Designing a minibinder against a bacterial repeat domain-containing protein

A tyrosine stands on a helix of the target, a bacterial repeat domain-containing protein, offering both an aromatic ring and a hydrogen-bonding hydroxyl. The starting design, an 86-residue minibinder with three helices, is modelled lying against it.

Target sequence: MENEMNVLTEEEIKQFVEGYGERKEGGRPIRIRIILATEGLGSFTALSCNTAKGCRSIWISPGSRVPLRAKPASGHKFSYWDYNDNYMSSEPNYTCNPHGAGSTITAHFDPEE

Starting binder: NEKELREDMEFKVMALLTKVENLKGLARKEPNGSDRDMFLMMLNKLRGMLEVLLSQVRNGKIKEKEFEKKHDELARMINLIADVLQ

Co-folded model of the target and the binder:
Amino acid sequence: MENEMNVLTEEEIKQFVEGYGERKEGGRPIRIRIILATEGLGSFTALSCNTAKGCRSIWISPGSRVPLRAKPASGHKFSYWDYNDNYMSSEPNYTCNPHGAGSTITAHFDPEE
Amino acid sequence: NEKELREDMEFKVMALLTKVENLKGLARKEPNGSDRDMFLMMLNKLRGMLEVLLSQVRNGKIKEKEFEKKHDELARMINLIADVLQ
């Protein structure tokens, strides 16, 4: 199969739009965007998305398992996760199951004492 | 006449370009980022193909029959996207 990435075909469009339409109208879970934020100095990964590398959101099926791994900056410690400004967990390696489109997972980091 | 024919072909391509830009505005509002990125990629490729066609019309490098074929193919592709965004 040769690389024809610069040529768009009608069949490629049909396949995508049919799948998109099925996700929107067929009763199957649509993919939802989950926003990733930090308070304080640190980063984290959610699935393969690493906030230290500029990734700021993930797209999942609602209720999918999302492993979180916190990585505090030097001189800082992980404090807790929140989900839409509600406490979720104090475990730096925690798996959550987000359901709401546009929800925010926030990692909180505090300076070490 | 040839001038009027060329101007009609240009008008048809410009109409599709306008439709693509309007669809990009709708695509930017798609909440699923993977879907949004795919819509924008497809629409940007369609814009590029339309710009090539417009250049061919303006430079006299395409006959009316071939123009109609290419225009109709692009219009069908654009309408597939429009049907799910509009």

All structures and outcomes here are inferred from computer predictions, with nothing measured. Each step edits the binder and is compared with the reference, the best design so far.

1. Problem: L46, on binder helix 2, rests against target L8. Is L46F likely to strengthen binding? Solution: No, it is predicted to be neutral, and the reference stands. The pose shifts and F46 meets target I13, while binder K45 and M77 lose target L8. The new packing may simply offset the old.

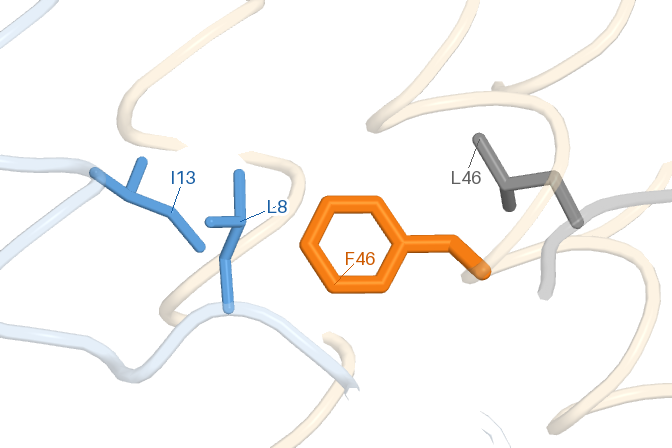
L46F with target L8 and I13, showing the old side chain in gray, the new one in orange and target residues in blue. Only one of the repeated predictions is pictured each time, with dashes for its possible hydrogen bonds; the text counts only contacts that most of the models share.

2. Problem: M42, on binder helix 2, nestles among target L8, I13 and F16. Is M42D harmful or helpful to the complex? Solution: Harmful, by prediction, so it is dropped. The variant cannot be placed on the target with confidence. Burying a short, charged side chain among these nonpolar residues is probably costly.

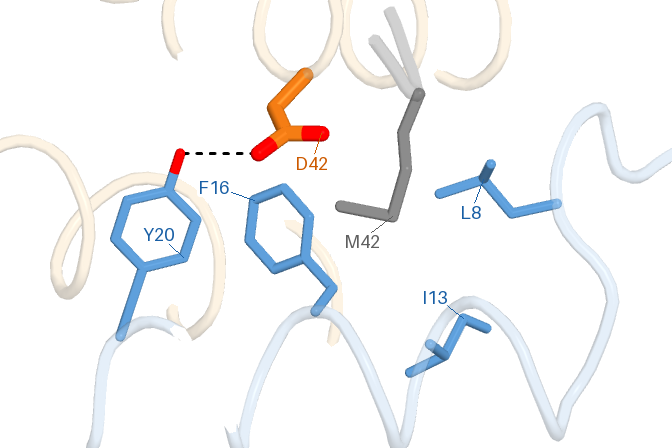
M42D with target L8, I13, F16 and Y20.

3. Problem: G25, on binder helix 1, has no consistent target contact. Is the G25E variant a poorer binder than the reference? Solution: No, it is predicted to bind far better and becomes the reference. E25 forms a salt bridge with R65 in a target loop. The pose shifts, pairing binder E4 with target K71, and binder E7 and D8 with target R69. The added acid probably helps settle helix 1 along this positively charged stretch.

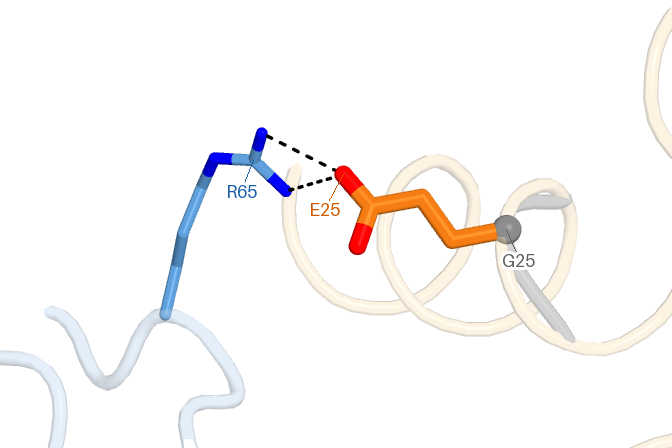
G25E with target R65, the old binder laid onto the new pose.

4. Problem: D35, on binder helix 2, lies against target F16 and Y20 and forms a salt bridge with R23. Is binding better after D35I, or not? Solution: Not. Predicted binding is worse, and D35 stays. I35 retains only target Y20, and binder E30 stops packing against that ring. Losing the charge pair with R23 is a likely cost.

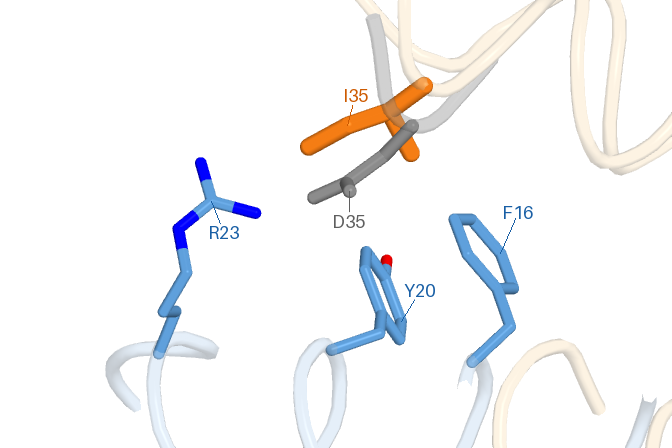
D35I with target F16, Y20 and R23.

5. Problem: M38, on binder helix 2, touches target F16, while A75, on helix 3, has no regular partner. Are M38K and A75E together likely to strengthen binding? Solution: Yes, the prediction improves, and both are carried forward. K38 still lies against F16, presumably through its hydrocarbon stem, and E75 hydrogen bonds to S48 in a target loop. That bond may explain the gain, but neither edit is tested alone.

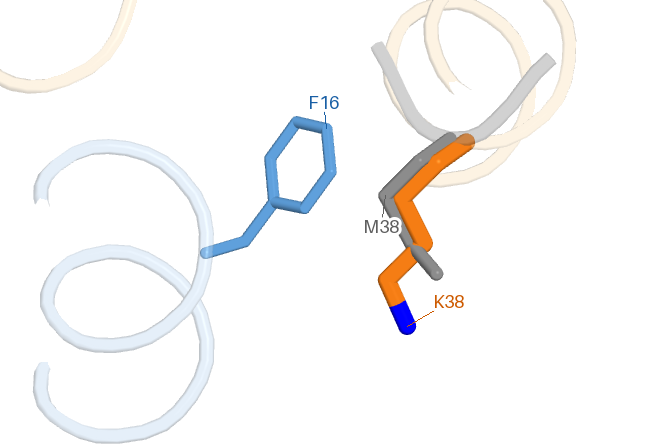
M38K with target F16.

6. Problem: K19, on binder helix 1, makes no lasting target contact. Is K19M harmful or helpful to the complex? Solution: Helpful, as computed, and it joins the reference. M19 packs against L47 in a target loop, where a flexible nonpolar chain plausibly fits better than a charged one. Elsewhere, binder E30 regains its starting salt bridge with target K24, and binder D83 pairs with target R31.

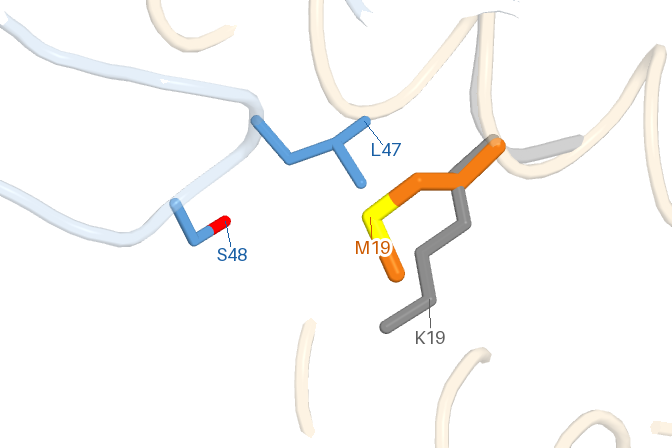
K19M with target L47 and S48.

7. Problem: F11, on binder helix 1, covers target strand residues T45, P67, L68 and R69. Is the F11I variant a poorer binder than the reference? Solution: Yes, it is predicted to be far poorer and is discarded. The pose shifts, I11 meets target K53 instead, and binder E7 and D8 lose their salt bridges. A smaller, branched side chain probably cannot replace the broad ring that seats helix 1 on the strands.

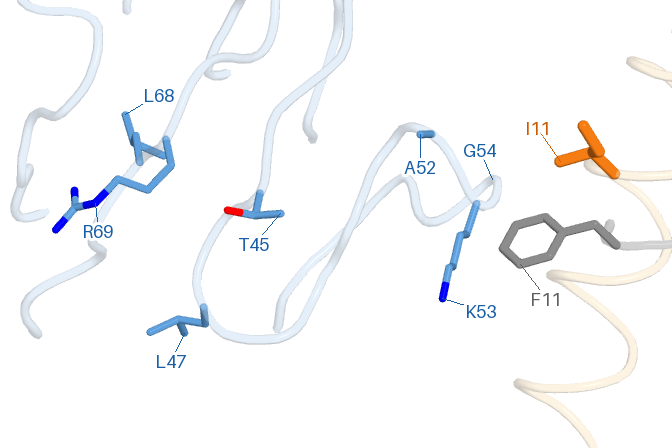
F11I with target residues including T45, K53, L68 and R69.

8. Problem: E4, early in binder helix 1, forms a salt bridge with target K71. Is binding better after E4L, or not? Solution: Not. It is expected to be far worse, so E4 remains. L4 only grazes target R69, and a new contact between binder L26 and target S61 does not compensate. The charge pair seems to secure this end of the helix.

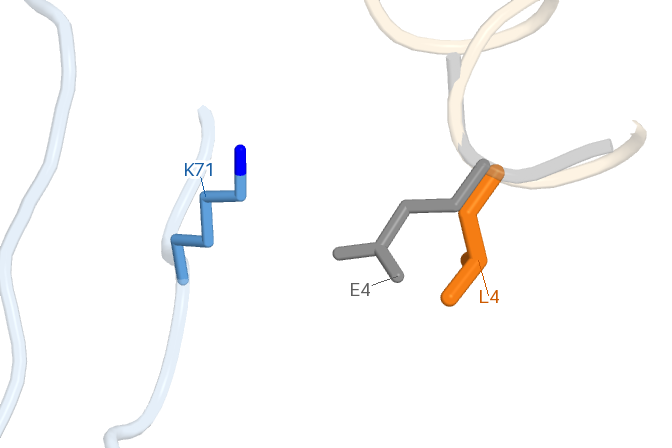
E4L with target K71.

9. Problem: Binder M19 touches target L47, and binder M42 touches target L8, I13 and F16. Are M19Q and M42A together likely to strengthen binding? Solution: No, they are predicted to weaken it, and neither is kept. Q19 still reaches L47, but A42 scarcely meets L8, and binder M77 loses L8 altogether. An underfilled nonpolar patch is a plausible cause, although the more polar Q19 may share the blame.

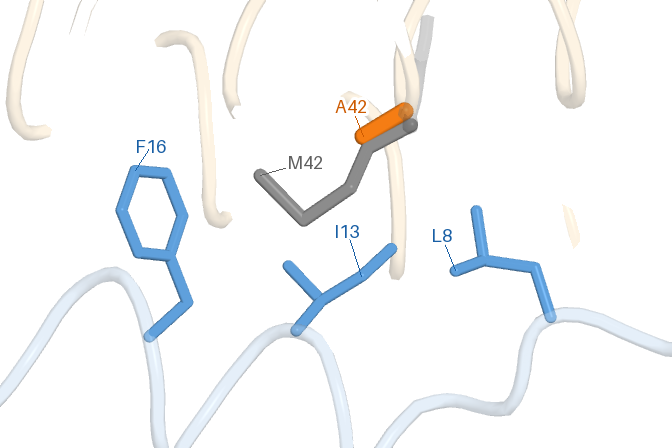
M42A with target L8, I13 and F16.

10. Problem: Binder D35 contacts target F16, Y20 and R23, while L85, on binder helix 3, brushes target Y20 and P29. Are D35W and L85V harmful or helpful to the complex? Solution: Harmful in the prediction, so the reference holds. W35 spreads over target F16, G19, Y20 and R23, and V85 has no stable contact. Binder E30 trades target K24 for R23. As in step 4, packing may be a poor substitute for the acid, though L85V could also contribute.

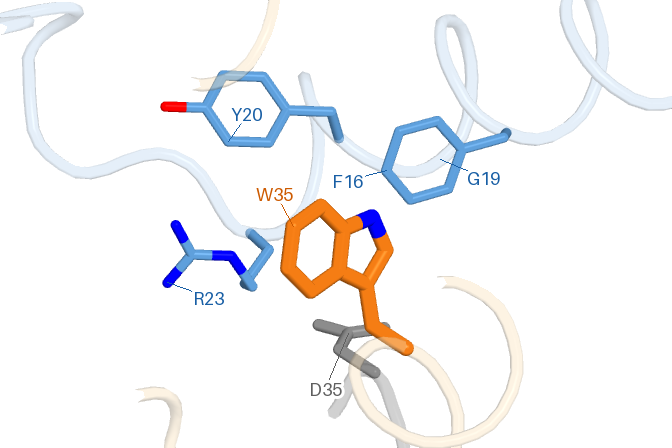
D35W with target F16, G19, Y20 and R23.

11. Problem: E7, on binder helix 1, forms a salt bridge with target R69. Is the E7K variant a poorer binder than the reference? Solution: Yes, its computed binding is far poorer, and it is set aside. K7 makes only glancing contact with R69. Reversing the charge likely turns attraction into repulsion.

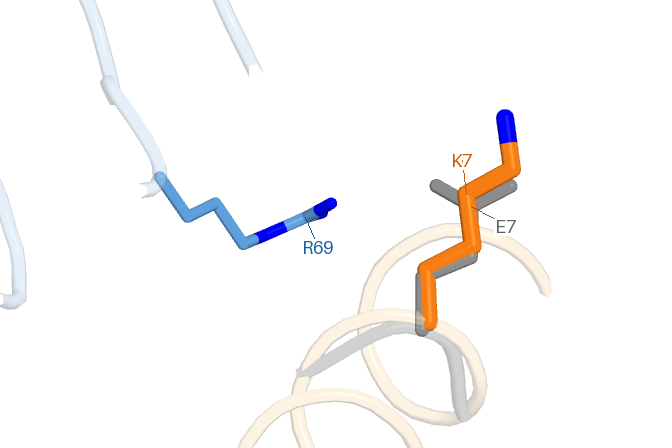
E7K with target R69.

12. Problem: N22, on binder helix 1, sits against target S64 and R65, hydrogen bonding to the backbone and side chain of R65. Is binding better after N22Q, or not? Solution: Not. It is modelled as far worse, and N22 stays. Q22 finds no steady partner, the pose shifts, and binder E7, D8 and F11 each lose contacts. Glutamine carries the same amide one carbon farther out, which suggests that these hydrogen bonds need a precise reach.

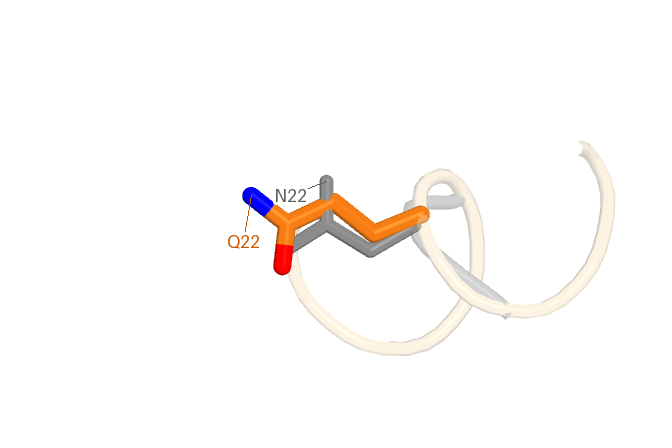
N22Q with the old binder laid onto the new pose, and no target residue near enough to draw.

13. Problem: L16, on binder helix 1, lightly touches target S48. Is L16K likely to strengthen binding? Solution: No, weaker binding is predicted, and the edit is dropped. K16 gains a hydrogen bond to S48, so the contacts do not explain the result. One possibility is that partly burying the charge costs more than the bond returns.

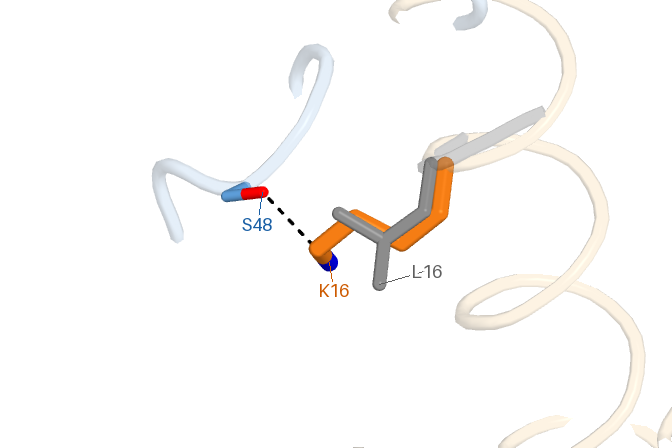
L16K with target S48.

14. Problem: Binder E7 pairs with target R69. E30, in a binder loop, packs against and hydrogen bonds to target Y20 and forms a salt bridge with target K24. Are E7D and E30I harmful or helpful to the complex? Solution: Neither; the predicted effect is roughly neutral, and the reference is unchanged. D7 hardly reaches R69, I30 just skims Y20, and binder F39 gains target V17. Unless the edits offset each other, this suggests that the charge at position 7 matters more than a close salt bridge.

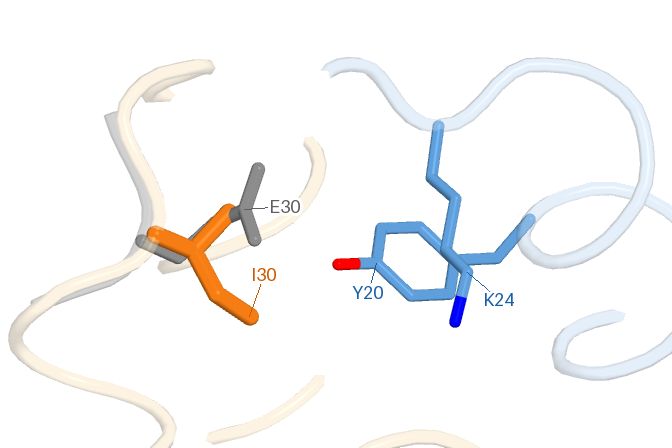
E30I with target Y20 and K24.

15. Problem: M49, on binder helix 2, makes faint contact with target L8. Is the M49I variant a poorer binder than the reference? Solution: No, it is predicted to be equivalent and is not adopted. I49 grazes target N6, and binder K45 gains a hydrogen bond to the backbone of target V7. The position seems too peripheral for this nonpolar exchange to matter.

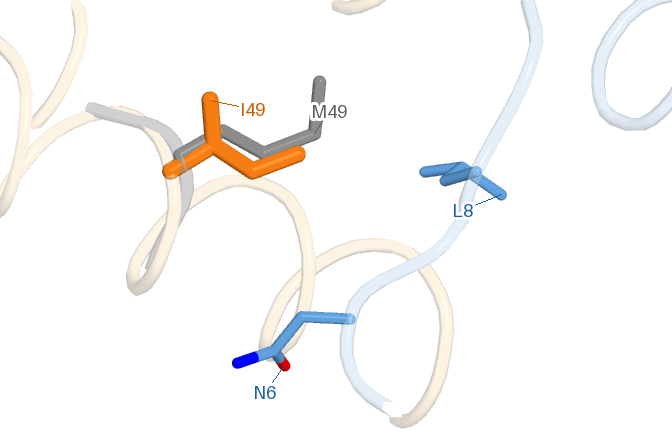
M49I with target N6 and L8.

16. Problem: Binder loop residue E30 engages target Y20 and K24. Is binding better after E30L, or not? Solution: Not better; predicted binding is about unchanged, and E30 stays. L30 only brushes Y20, giving up the hydrogen bond and salt bridge. Together with step 14, this suggests that those bonds add little, perhaps because water competes for them.

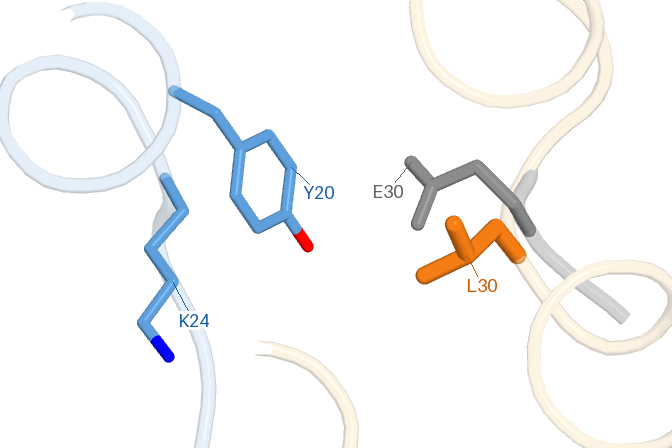
E30L with target Y20 and K24.

17. Problem: Binder F11 lies on target T45, P67, L68 and R69, and binder L46 on target L8. Are F11M and L46M together likely to strengthen binding? Solution: No, they are predicted to weaken it greatly, and both are discarded. M46 touches target L8 and I13, but the pose shifts, M11 moves to target K53, and binder E7 and D8 lose their salt bridges. The resemblance to step 7 points to the missing ring, although the effect of L46M is not isolated.

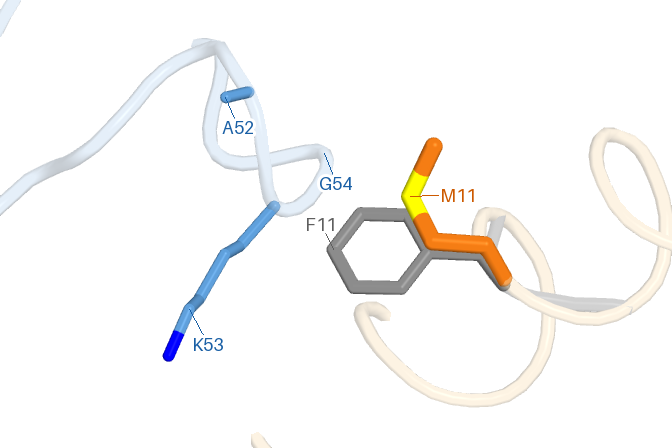
F11M with target A52, K53 and G54, the old binder laid onto the new pose.

The best design overall is the reference from step 6, carrying K19M, G25E, M38K and A75E. It is predicted to bind far better than the start, and its interface is modelled with confidence.

Final binder: NEKELREDMEFKVMALLTMVENLKELARKEPNGSDRDKFLMMLNKLRGMLEVLLSQVRNGKIKEKEFEKKHDELERMINLIADVLQ

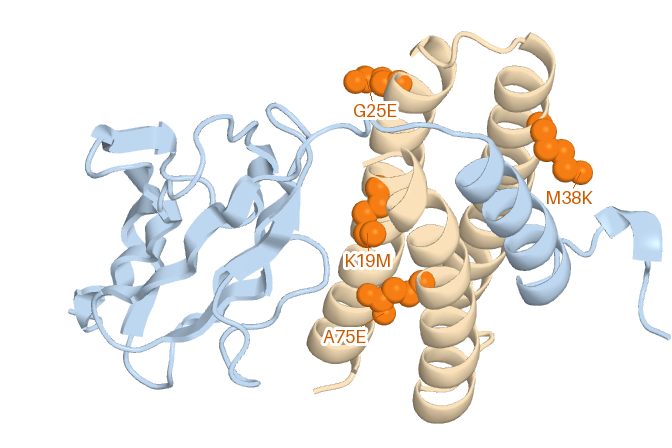
The whole final complex, with the target in pale blue, the binder in pale orange and the side chains that differ from the start as orange spheres.

The predictions favor a binder that grips both the target's strands and its helical patch. Along binder helix 1, they favor acids at positions 4, 7 and 25, facing target K71, R69 and R65, with the unedited binder D8 adding to those charge pairs. They also favor an aromatic ring at 11, a nonpolar chain at 19 beside target L47, and the short amide of asparagine at 22.

On the helical patch, the predictions favor a long nonpolar chain at binder position 42 against target L8, I13 and F16, and an acid at 35 beside target R23. Binder F39, M77, L80, I81 and V84 supply further packing but are untested, while K38 and E75 are favored as a pair. Binder positions 30, 46 and 49 tolerate some nonpolar replacements. The changes the predictions warn against are removing the acid at 4 or 35, placing lysine at 7 or 16, giving up the ring at 11, lengthening the amide at 22, and putting a short, charged side chain at 42.